The target is a bacterial S-adenosylmethionine decarboxylase proenzyme, the precursor of an enzyme of polyamine synthesis. The site spans two helices, a strand and nearby loops, and the binder is an antibody Fv.

Target sequence: MPRRRRLRGRVAATRPPSAPKRRHLGRHLLLDLYSCDRGVLSDVSAVEHVLVAAAKATGARVVDVVFHAFSPHGVSGVVVIAESHLSIHTWPEFRFASVDIFTCGTTVDPWKARAVLRRGFKAKRVEAQEIGRGAGPY

Starting design: VH: QVQLVQSGAEVKKPGASVKVSCKASGYTSTSDIINWVRQAPGQGLEWMGEIYFGIGLEYYDEKFQGRVTMTRDTSISTAYMELSRLRSDDTAVYYCARDTTRRKLKDAYWGQGTTVTVSS VL: DIQMTQSPSFLSASVGDRVTITCRASQSVFLMLAWYQQKPEKAPKRLIYKASKLQSGVPSRFSGSGSGTEFTLTISSLQPEDFATYYCQQYSGVPKTFGQGTKLEIK

In silico complex, binder last:
């Protein structure tokens, strides 16, 4: 058995030595919602209301909303918040929704949206991943 | 055509509770937001809170936190607002209103109001 | 909480006048502002949403403008049925808050 190995070559880093920044400009929470209620996912008003409620749960303030229902089914929308946005696309035919929440600053916690989204869409399973965005240097 | 019909007027003593109902007739969708707004005699409008009818999530003005409970029964298209530990300054007309302000809208609907009088 | 301040609190005007009511927010509410009309002993009626969008069935003499912290409701030619109290409301955050109202009296 090979000896315990450290990560060899943490992927060819493209880092010039002059850039000391290691923090990100924003947090991007990606959520995949499985086994949702098909009726809710098809209803543009319902989708808007759930996403706005989720935005409020993060502590964000709503700036604007835009939602569109597709033929024959599916909804896309965006909730613009003071710290960036939330967006969604629904696939009622697969009982699935894809949500992303991009936040900046420290007053908004995107993870508080997860319970609201799960409850509002009646999702049986939620997979979530947070990604840092805008790592320096610039 | 949608109407919001509220329960009748109530007279209460200080320390009691009141529960006001708001039934949507002629419309069965559960995707609405129901707002509760009160107006004391001769005063302006005061937002108390909202309930997302479909998901059952509530937001309250902090001023009422701990005294107000907003609920709904989706099977009869009815929202409820209960206010406890009543005081004389809770005397007001209480309205429910369907909130449609977030995007291109159907007409907004308000209930007829429920007068609650709190007196000793 | 976001405070909403209306001016004037009382306004007297003649039929045919152009009337302007203003609303100031203590912090930005972006475009998330509505205007309501309330007649005595009646429920309020929404006139304007999203700062400038006219509610269906509302006469075109009503218009709204502004963004951020300052907003205006205009009645271009006042009619006798416009006697009412007018409220602005922000709905950008929680709690949603109303202005204190502007009572419009017709001379």
């Amino acid at each position: 058995m090979p000896r315990r190995r450290r990560l060899r070559g943490r992927v060819a880093a493209t880092r010039p030595p002059s850039a000391p920044k290691r923090r990100h400009l924003g947090r991007h929470l990606l959520l995949d919602l499985y086994s949702c209620d098909r009726g809710v996912l098809s209803d543009v008003s319902a989708v808007e209301h759930v996403l706005v409620a989720a935005a409020k749960a993060t502590g964000a303030r709503v700036v604007d909303v835009v939602f569109h229902a597709f033929s024959p089914h599916g909804v896309s929308g965006v909730v613009v918040i003071a710290e960036s946005h939330l967006s969604i696309h629904t696939w009622p035919e697969f009982r699935f929704a894809s949500v992303d929440i991009f936040t900046c600053g420290t007053t908004v916690d995107p993870w508080k949206a997860r319970a609201v989204l799960r409850r509002g869409f009646k999702a049986k399973r939620v997979e979530a991943q947070e990604i840092g965005r805008g790592a320096g240097p610039y | 055509q949608v109407q919001l019909v509220q329960s009748g007027a109530e007279v209460k003593k200080p320390g009691a509770s009141v529960k006001v109902s708001c039934k949507a007739s002629g419309y069965t969708s559960t995707s609405d937001i129901i707002n509760w707004v009160r107006q004391a005699p001769g005063q302006g409008l005061e937002w108390m809170g909202e309930i997302y009818f479909g998901i059952g999530l509530e937001y309250y003005d902090e001023k009422f936190q701990g005294r107000v409970t907003m609920t709904r029964d989706t099977s009869i298209s009815t929202a409820y607002m209960e206010l406890s530990r009543l005081r004389s300054d809770d005397t007001a007309v209480y309205y429910c209103a369907r909130d449609t302000t977030r995007r291109k809208l159907k007409d907004a609907y308000w209930g007829q109001g429920t007068t609650v009088t709190v007196s000793s | 909480d976001i405070q909403m301040t209306q001016s004037p609190s009382f306004l007297s005007a003649s039929v045919g006048d152009r009337v302007t009511i203003t609303c100031r927010a203590s912090q930005s509410v972006f475009l998330m502002l509505a205007w309501y009309q309330q007649k005595p002993e009646k429920a309020p009626k929404r006139l304007i949403y999203k700062a400038s969008k006219l509610q269906s069935g509302v006469p075109s003499r009503f218009s709204g403008s502004g963004s951020g912290t300052e907003f205006t409701l205009t009645i271009s030619s006042l009619q006798p049925e416009d006697f009412a109290t007018y409220y602005c409301q922000q709905y950008s955050g929680v709690p949603k808050t109303f202005g204190q109202g502007t009572k419009l009296e017709i001379k």

None of these binders has been made or tested; structures and binding effects alike are predictions. Numbering is sequential along each chain, and antibody residues are marked heavy or light. Each mutant is built on and compared with the baseline, the best design so far.

Q: Heavy Leu57, in CDR-H2, rests against target Val116 on a helix. What happens with threonine in its place?

A: The mutant is far less likely to bind, by the model, and the baseline stays. No reliable pose emerges. Threonine, shorter and more polar, probably covers this nonpolar spot poorly.

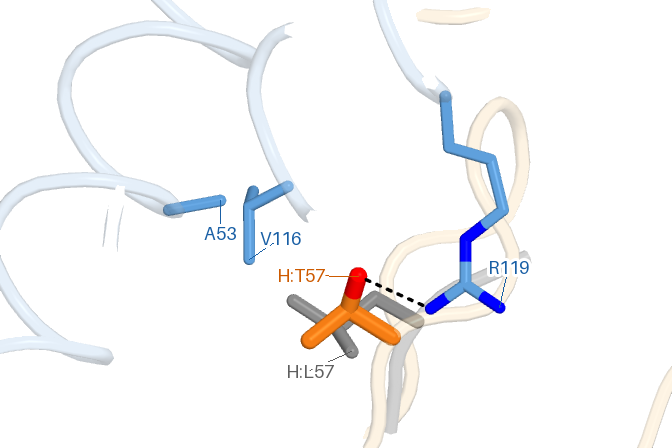
Threonine (orange) in place of heavy Leu57 (gray), with target Ala53, Val116 and Arg119 (blue). Throughout, dashed lines are the polar contacts of just the one model drawn; the description keeps to bonds found in a majority of the models.

Q: What about glutamate in place of heavy Leu57, again beside target Val116?

A: Predicted binding becomes much less likely, with no dependable pose, so leucine remains. Glutamate has the length that threonine lacks, but its charge may be costly to bury.

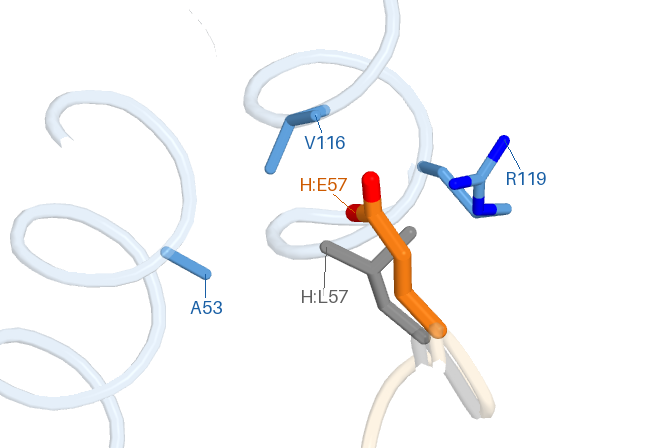
Glutamate in place of heavy Leu57, the designs superimposed, with target Ala53, Val116 and Arg119.

Q: Heavy Arg102, in CDR-H3, has no consistent target contact. How does glutamate fare in its place?

A: By the model, this mutant is more likely to bind, and it becomes the baseline. Heavy Ile55 gains contacts with target Val50 and Arg119. The new glutamate lies near target Glu48, a like charge, so its own contacts do not explain the gain.

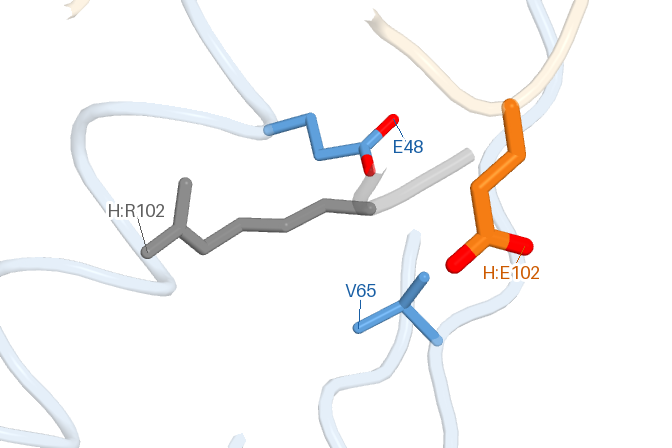
Glutamate in place of heavy Arg102, the designs superimposed, with target Glu48 and Val65.

Q: Heavy Ile55, in CDR-H2, touches target Val50, Arg119 and Gly120, with a backbone hydrogen bond to that arginine. What does tyrosine in its place do?

A: It makes binding far less likely in the model, and the change is dropped. The antibody cannot be placed with confidence. A large ring may not fit where the two helices meet.

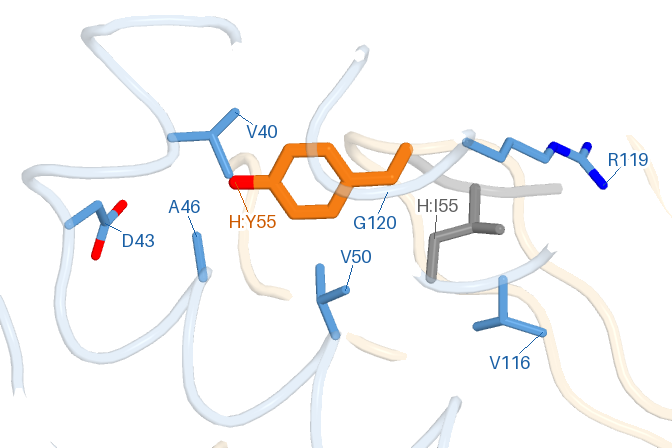
Tyrosine in place of heavy Ile55, with target residues including Ala46, Val50, Arg119 and Gly120.

Q: What follows from serine in place of heavy Leu57, which still contacts target Val116?

A: The model rates the mutant much less likely to bind and settles on no pose. The baseline holds. Small, polar serine presumably cannot supply leucine's hydrophobic packing.

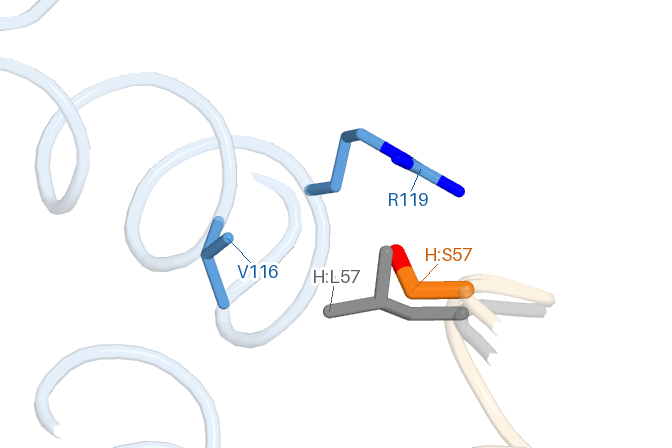
Serine in place of heavy Leu57, the designs superimposed, with target Val116 and Arg119.

Q: Heavy Tyr52, in CDR-H2, lies against target Ala53 and hydrogen-bonds to target Lys56. What is the effect of glutamine in its place?

A: Binding is far less likely, by the model, so tyrosine stays. The pose is uncertain. Glutamine can form hydrogen bonds too, which suggests that the ring's broad surface is what it lacks.

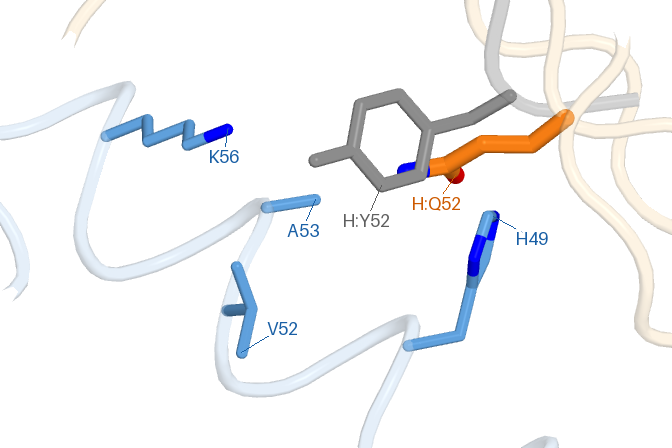
Glutamine in place of heavy Tyr52, with target His49, Val52, Ala53 and Lys56.

Q: Light Ser92, in CDR-L3, hydrogen-bonds to the backbone of target Val62 through both its own backbone and its hydroxyl. How does alanine in its place compare?

A: The mutant is predicted to be more likely to bind and is the new baseline. Alanine keeps the backbone bond. Heavy Ile55 gains target Ala46 and His49 but loses its bond to target Arg119, which heavy Leu57 now touches. Heavy Ser31 loses target Ala46 and His49. The hydroxyl seems dispensable, and the benefit may come from this wider resettling.

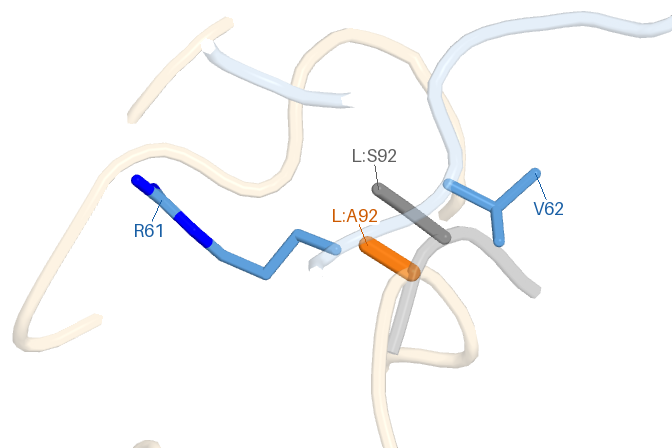
Alanine in place of light Ser92, with target Arg61 and Val62.

Q: Heavy Leu57 now sits among target Val50, Ala53, Arg119 and Gly120. What happens with glycine in its place?

A: The modelled chance of binding falls steeply, and the baseline is kept. There is no trustworthy pose. Removing the side chain probably leaves a gap between the helices and may loosen the loop.

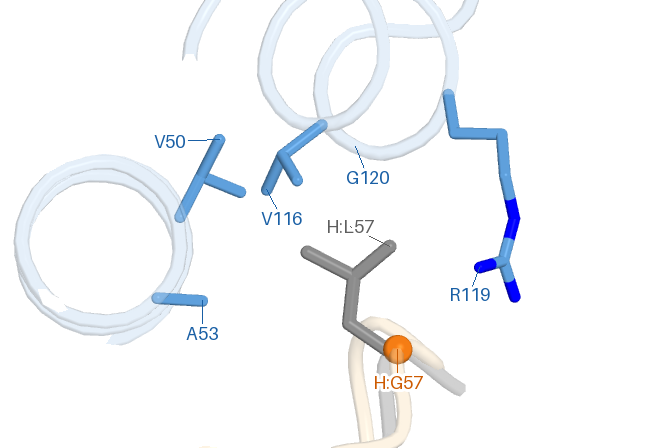
Glycine in place of heavy Leu57, the designs superimposed, with target Val50, Ala53, Val116, Arg119 and Gly120.

Q: Light Gln27, in CDR-L1, only grazes target Arg61. What does tyrosine in its place do?

A: The mutant is about as likely to bind, by the model, and is not carried forward. Tyrosine also just brushes the arginine, so this position seems too peripheral for a ring to help.

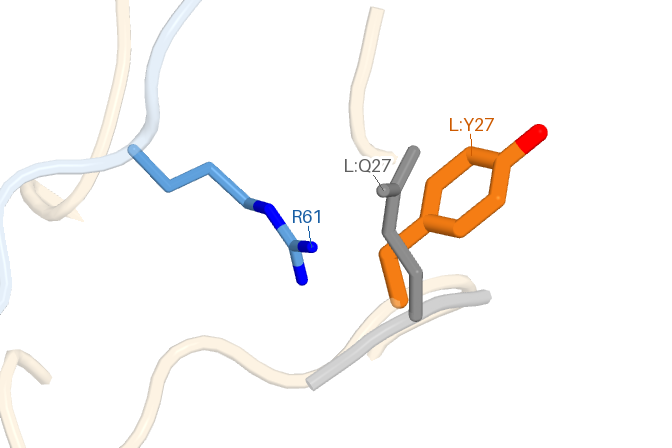
Tyrosine in place of light Gln27, with target Arg61.

Q: What about phenylalanine in place of heavy Tyr52, which now touches target His49 and Ala53 and hydrogen-bonds to target Lys56?

A: The model finds binding less likely, so tyrosine is retained. The ring meets target Ala46 and His49, while target Lys56 loses both that hydrogen bond and its salt bridge with heavy Glu50, gaining a backbone bond from light Tyr91. Heavy Ile55 shifts too. The milder loss than with glutamine suggests that the ring provides packing and the hydroxyl helps position it.

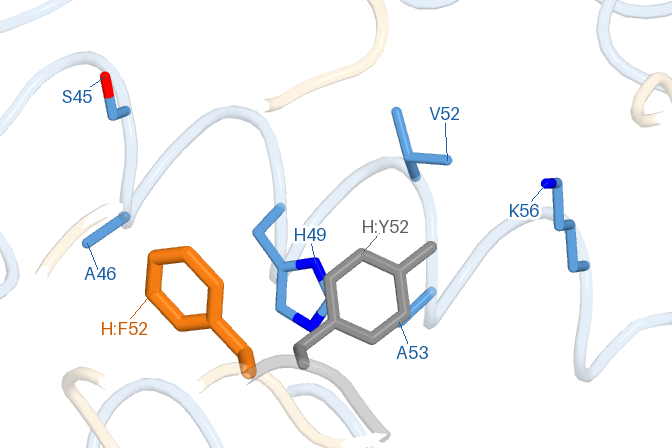
Phenylalanine in place of heavy Tyr52, with target residues including Ala46, His49, Ala53 and Lys56.

Q: Heavy Glu102 now makes only glancing contact with target Val65, on the strand. How does leucine fare in its place?

A: Binding becomes more likely, by the model, and leucine joins the baseline. It nestles against target Val52 and Val65 and makes a backbone hydrogen bond to target Glu48, as heavy Arg103 now does too. Heavy Thr101 gains target Ser45 and His49. A nonpolar side chain probably suits the valines better than either charged one.

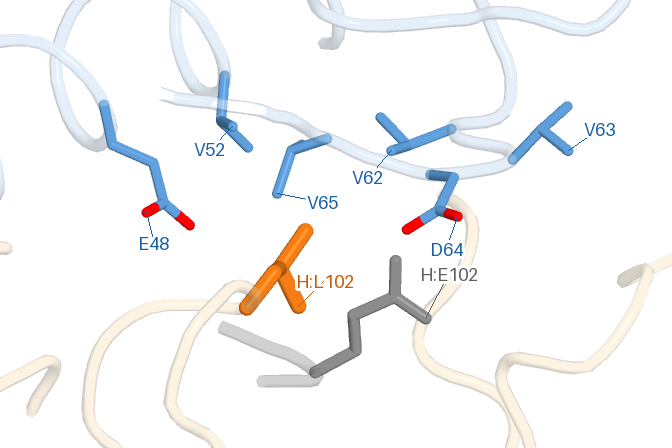
Leucine in place of heavy Glu102, with target residues including Glu48, Val52 and Val65.

Q: Heavy Arg103, in CDR-H3, touches target Val44, hydrogen-bonds to target Ser45 and forms a salt bridge with target Glu48. What follows from asparagine in its place?

A: This mutant is far less likely to bind in the model and is set aside. Asparagine instead touches target Val65 and bonds to its backbone. It apparently lacks the reach and charge to hold the helix, and new contacts from heavy Thr100 and light Phe30 do not compensate.

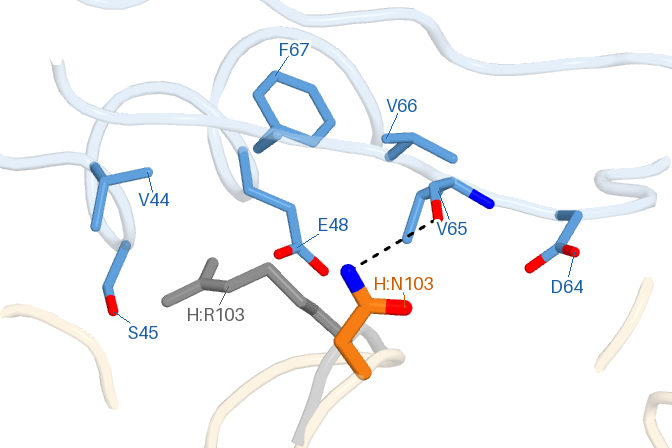
Asparagine in place of heavy Arg103, with target residues including Val44, Ser45, Glu48 and Val65.

Q: Light Val94, in CDR-L3, leans on target Lys56. What is the effect of glutamine in its place?

A: The predicted likelihood of binding hardly moves, and valine stays. Glutamine touches the same lysine, so either side chain seems adequate. Light Lys96 no longer lies near that like charge, with no evident net benefit.

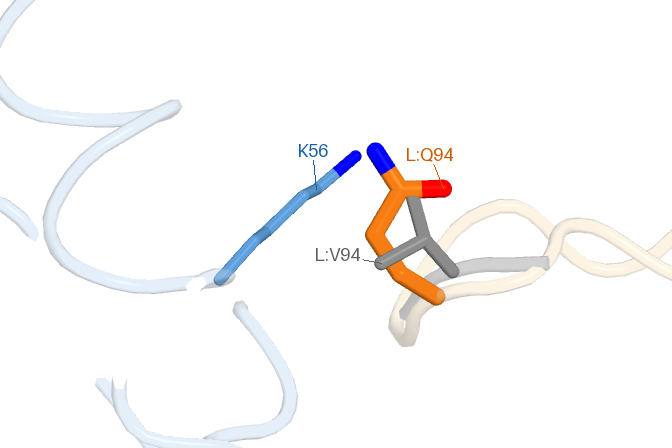
Glutamine in place of light Val94, with target Lys56.

Q: Light Phe30, in CDR-L1, covers target Val63 and Ala82. How does serine in its place compare?

A: By the model, binding is about as likely as before, and the baseline stands. Serine keeps only the valine contact, while light Gln27 gains a hydrogen bond to target Arg61 and heavy Leu57 reaches target Val50. These may offset the lost ring, or the ring may contribute little.

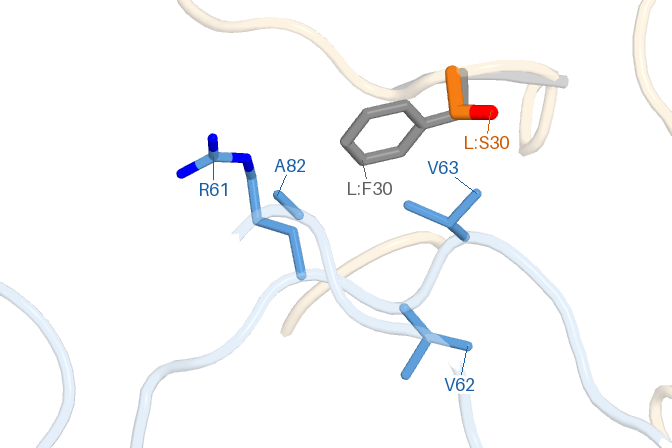
Serine in place of light Phe30, with target Arg61, Val62, Val63 and Ala82.

The best design of the series has leucine in place of heavy Arg102 and alanine in place of light Ser92. By the model, it is far more likely to bind than the starting design, and its predicted interface is confident.

Final design: VH: QVQLVQSGAEVKKPGASVKVSCKASGYTSTSDIINWVRQAPGQGLEWMGEIYFGIGLEYYDEKFQGRVTMTRDTSISTAYMELSRLRSDDTAVYYCARDTTLRKLKDAYWGQGTTVTVSS VL: DIQMTQSPSFLSASVGDRVTITCRASQSVFLMLAWYQQKPEKAPKRLIYKASKLQSGVPSRFSGSGSGTEFTLTISSLQPEDFATYYCQQYAGVPKTFGQGTKLEIK

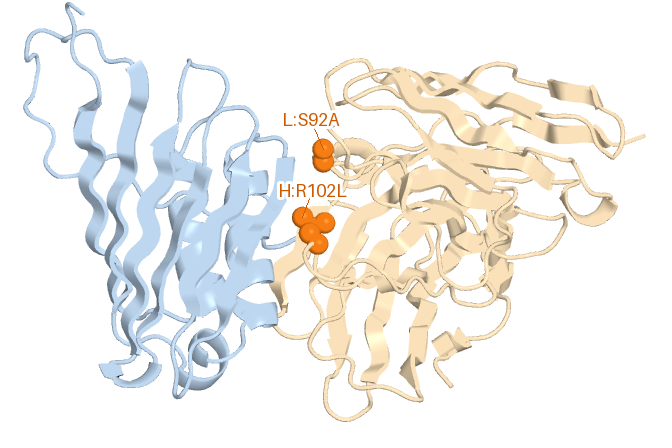
The whole final complex, with the target pale blue, the binder pale orange and the side chains that differ from the start as orange spheres.

The predictions favor a binder that grips the target's helices through its heavy chain. In CDR-H2, they prefer medium-sized hydrophobic side chains, heavy Ile55 and Leu57, beside the ring of heavy Tyr52. Tyrosine is preferred to phenylalanine, although its hydrogen bond to target Lys56 is not among the final contacts. In CDR-H3, they favor nonpolar heavy Leu102 against target Val52 and Val65, and long, positive heavy Arg103 against target Glu48.

On the light chain, they favor small Ala92, bonded backbone to backbone with target Val62, while light positions 27, 30 and 94 each tolerate the one change tried. The changes to avoid, by the model, are small, polar or charged residues at heavy 57, a bulky ring at heavy 55, loss of the ring or hydroxyl at heavy 52, and a short, neutral side chain at heavy 103.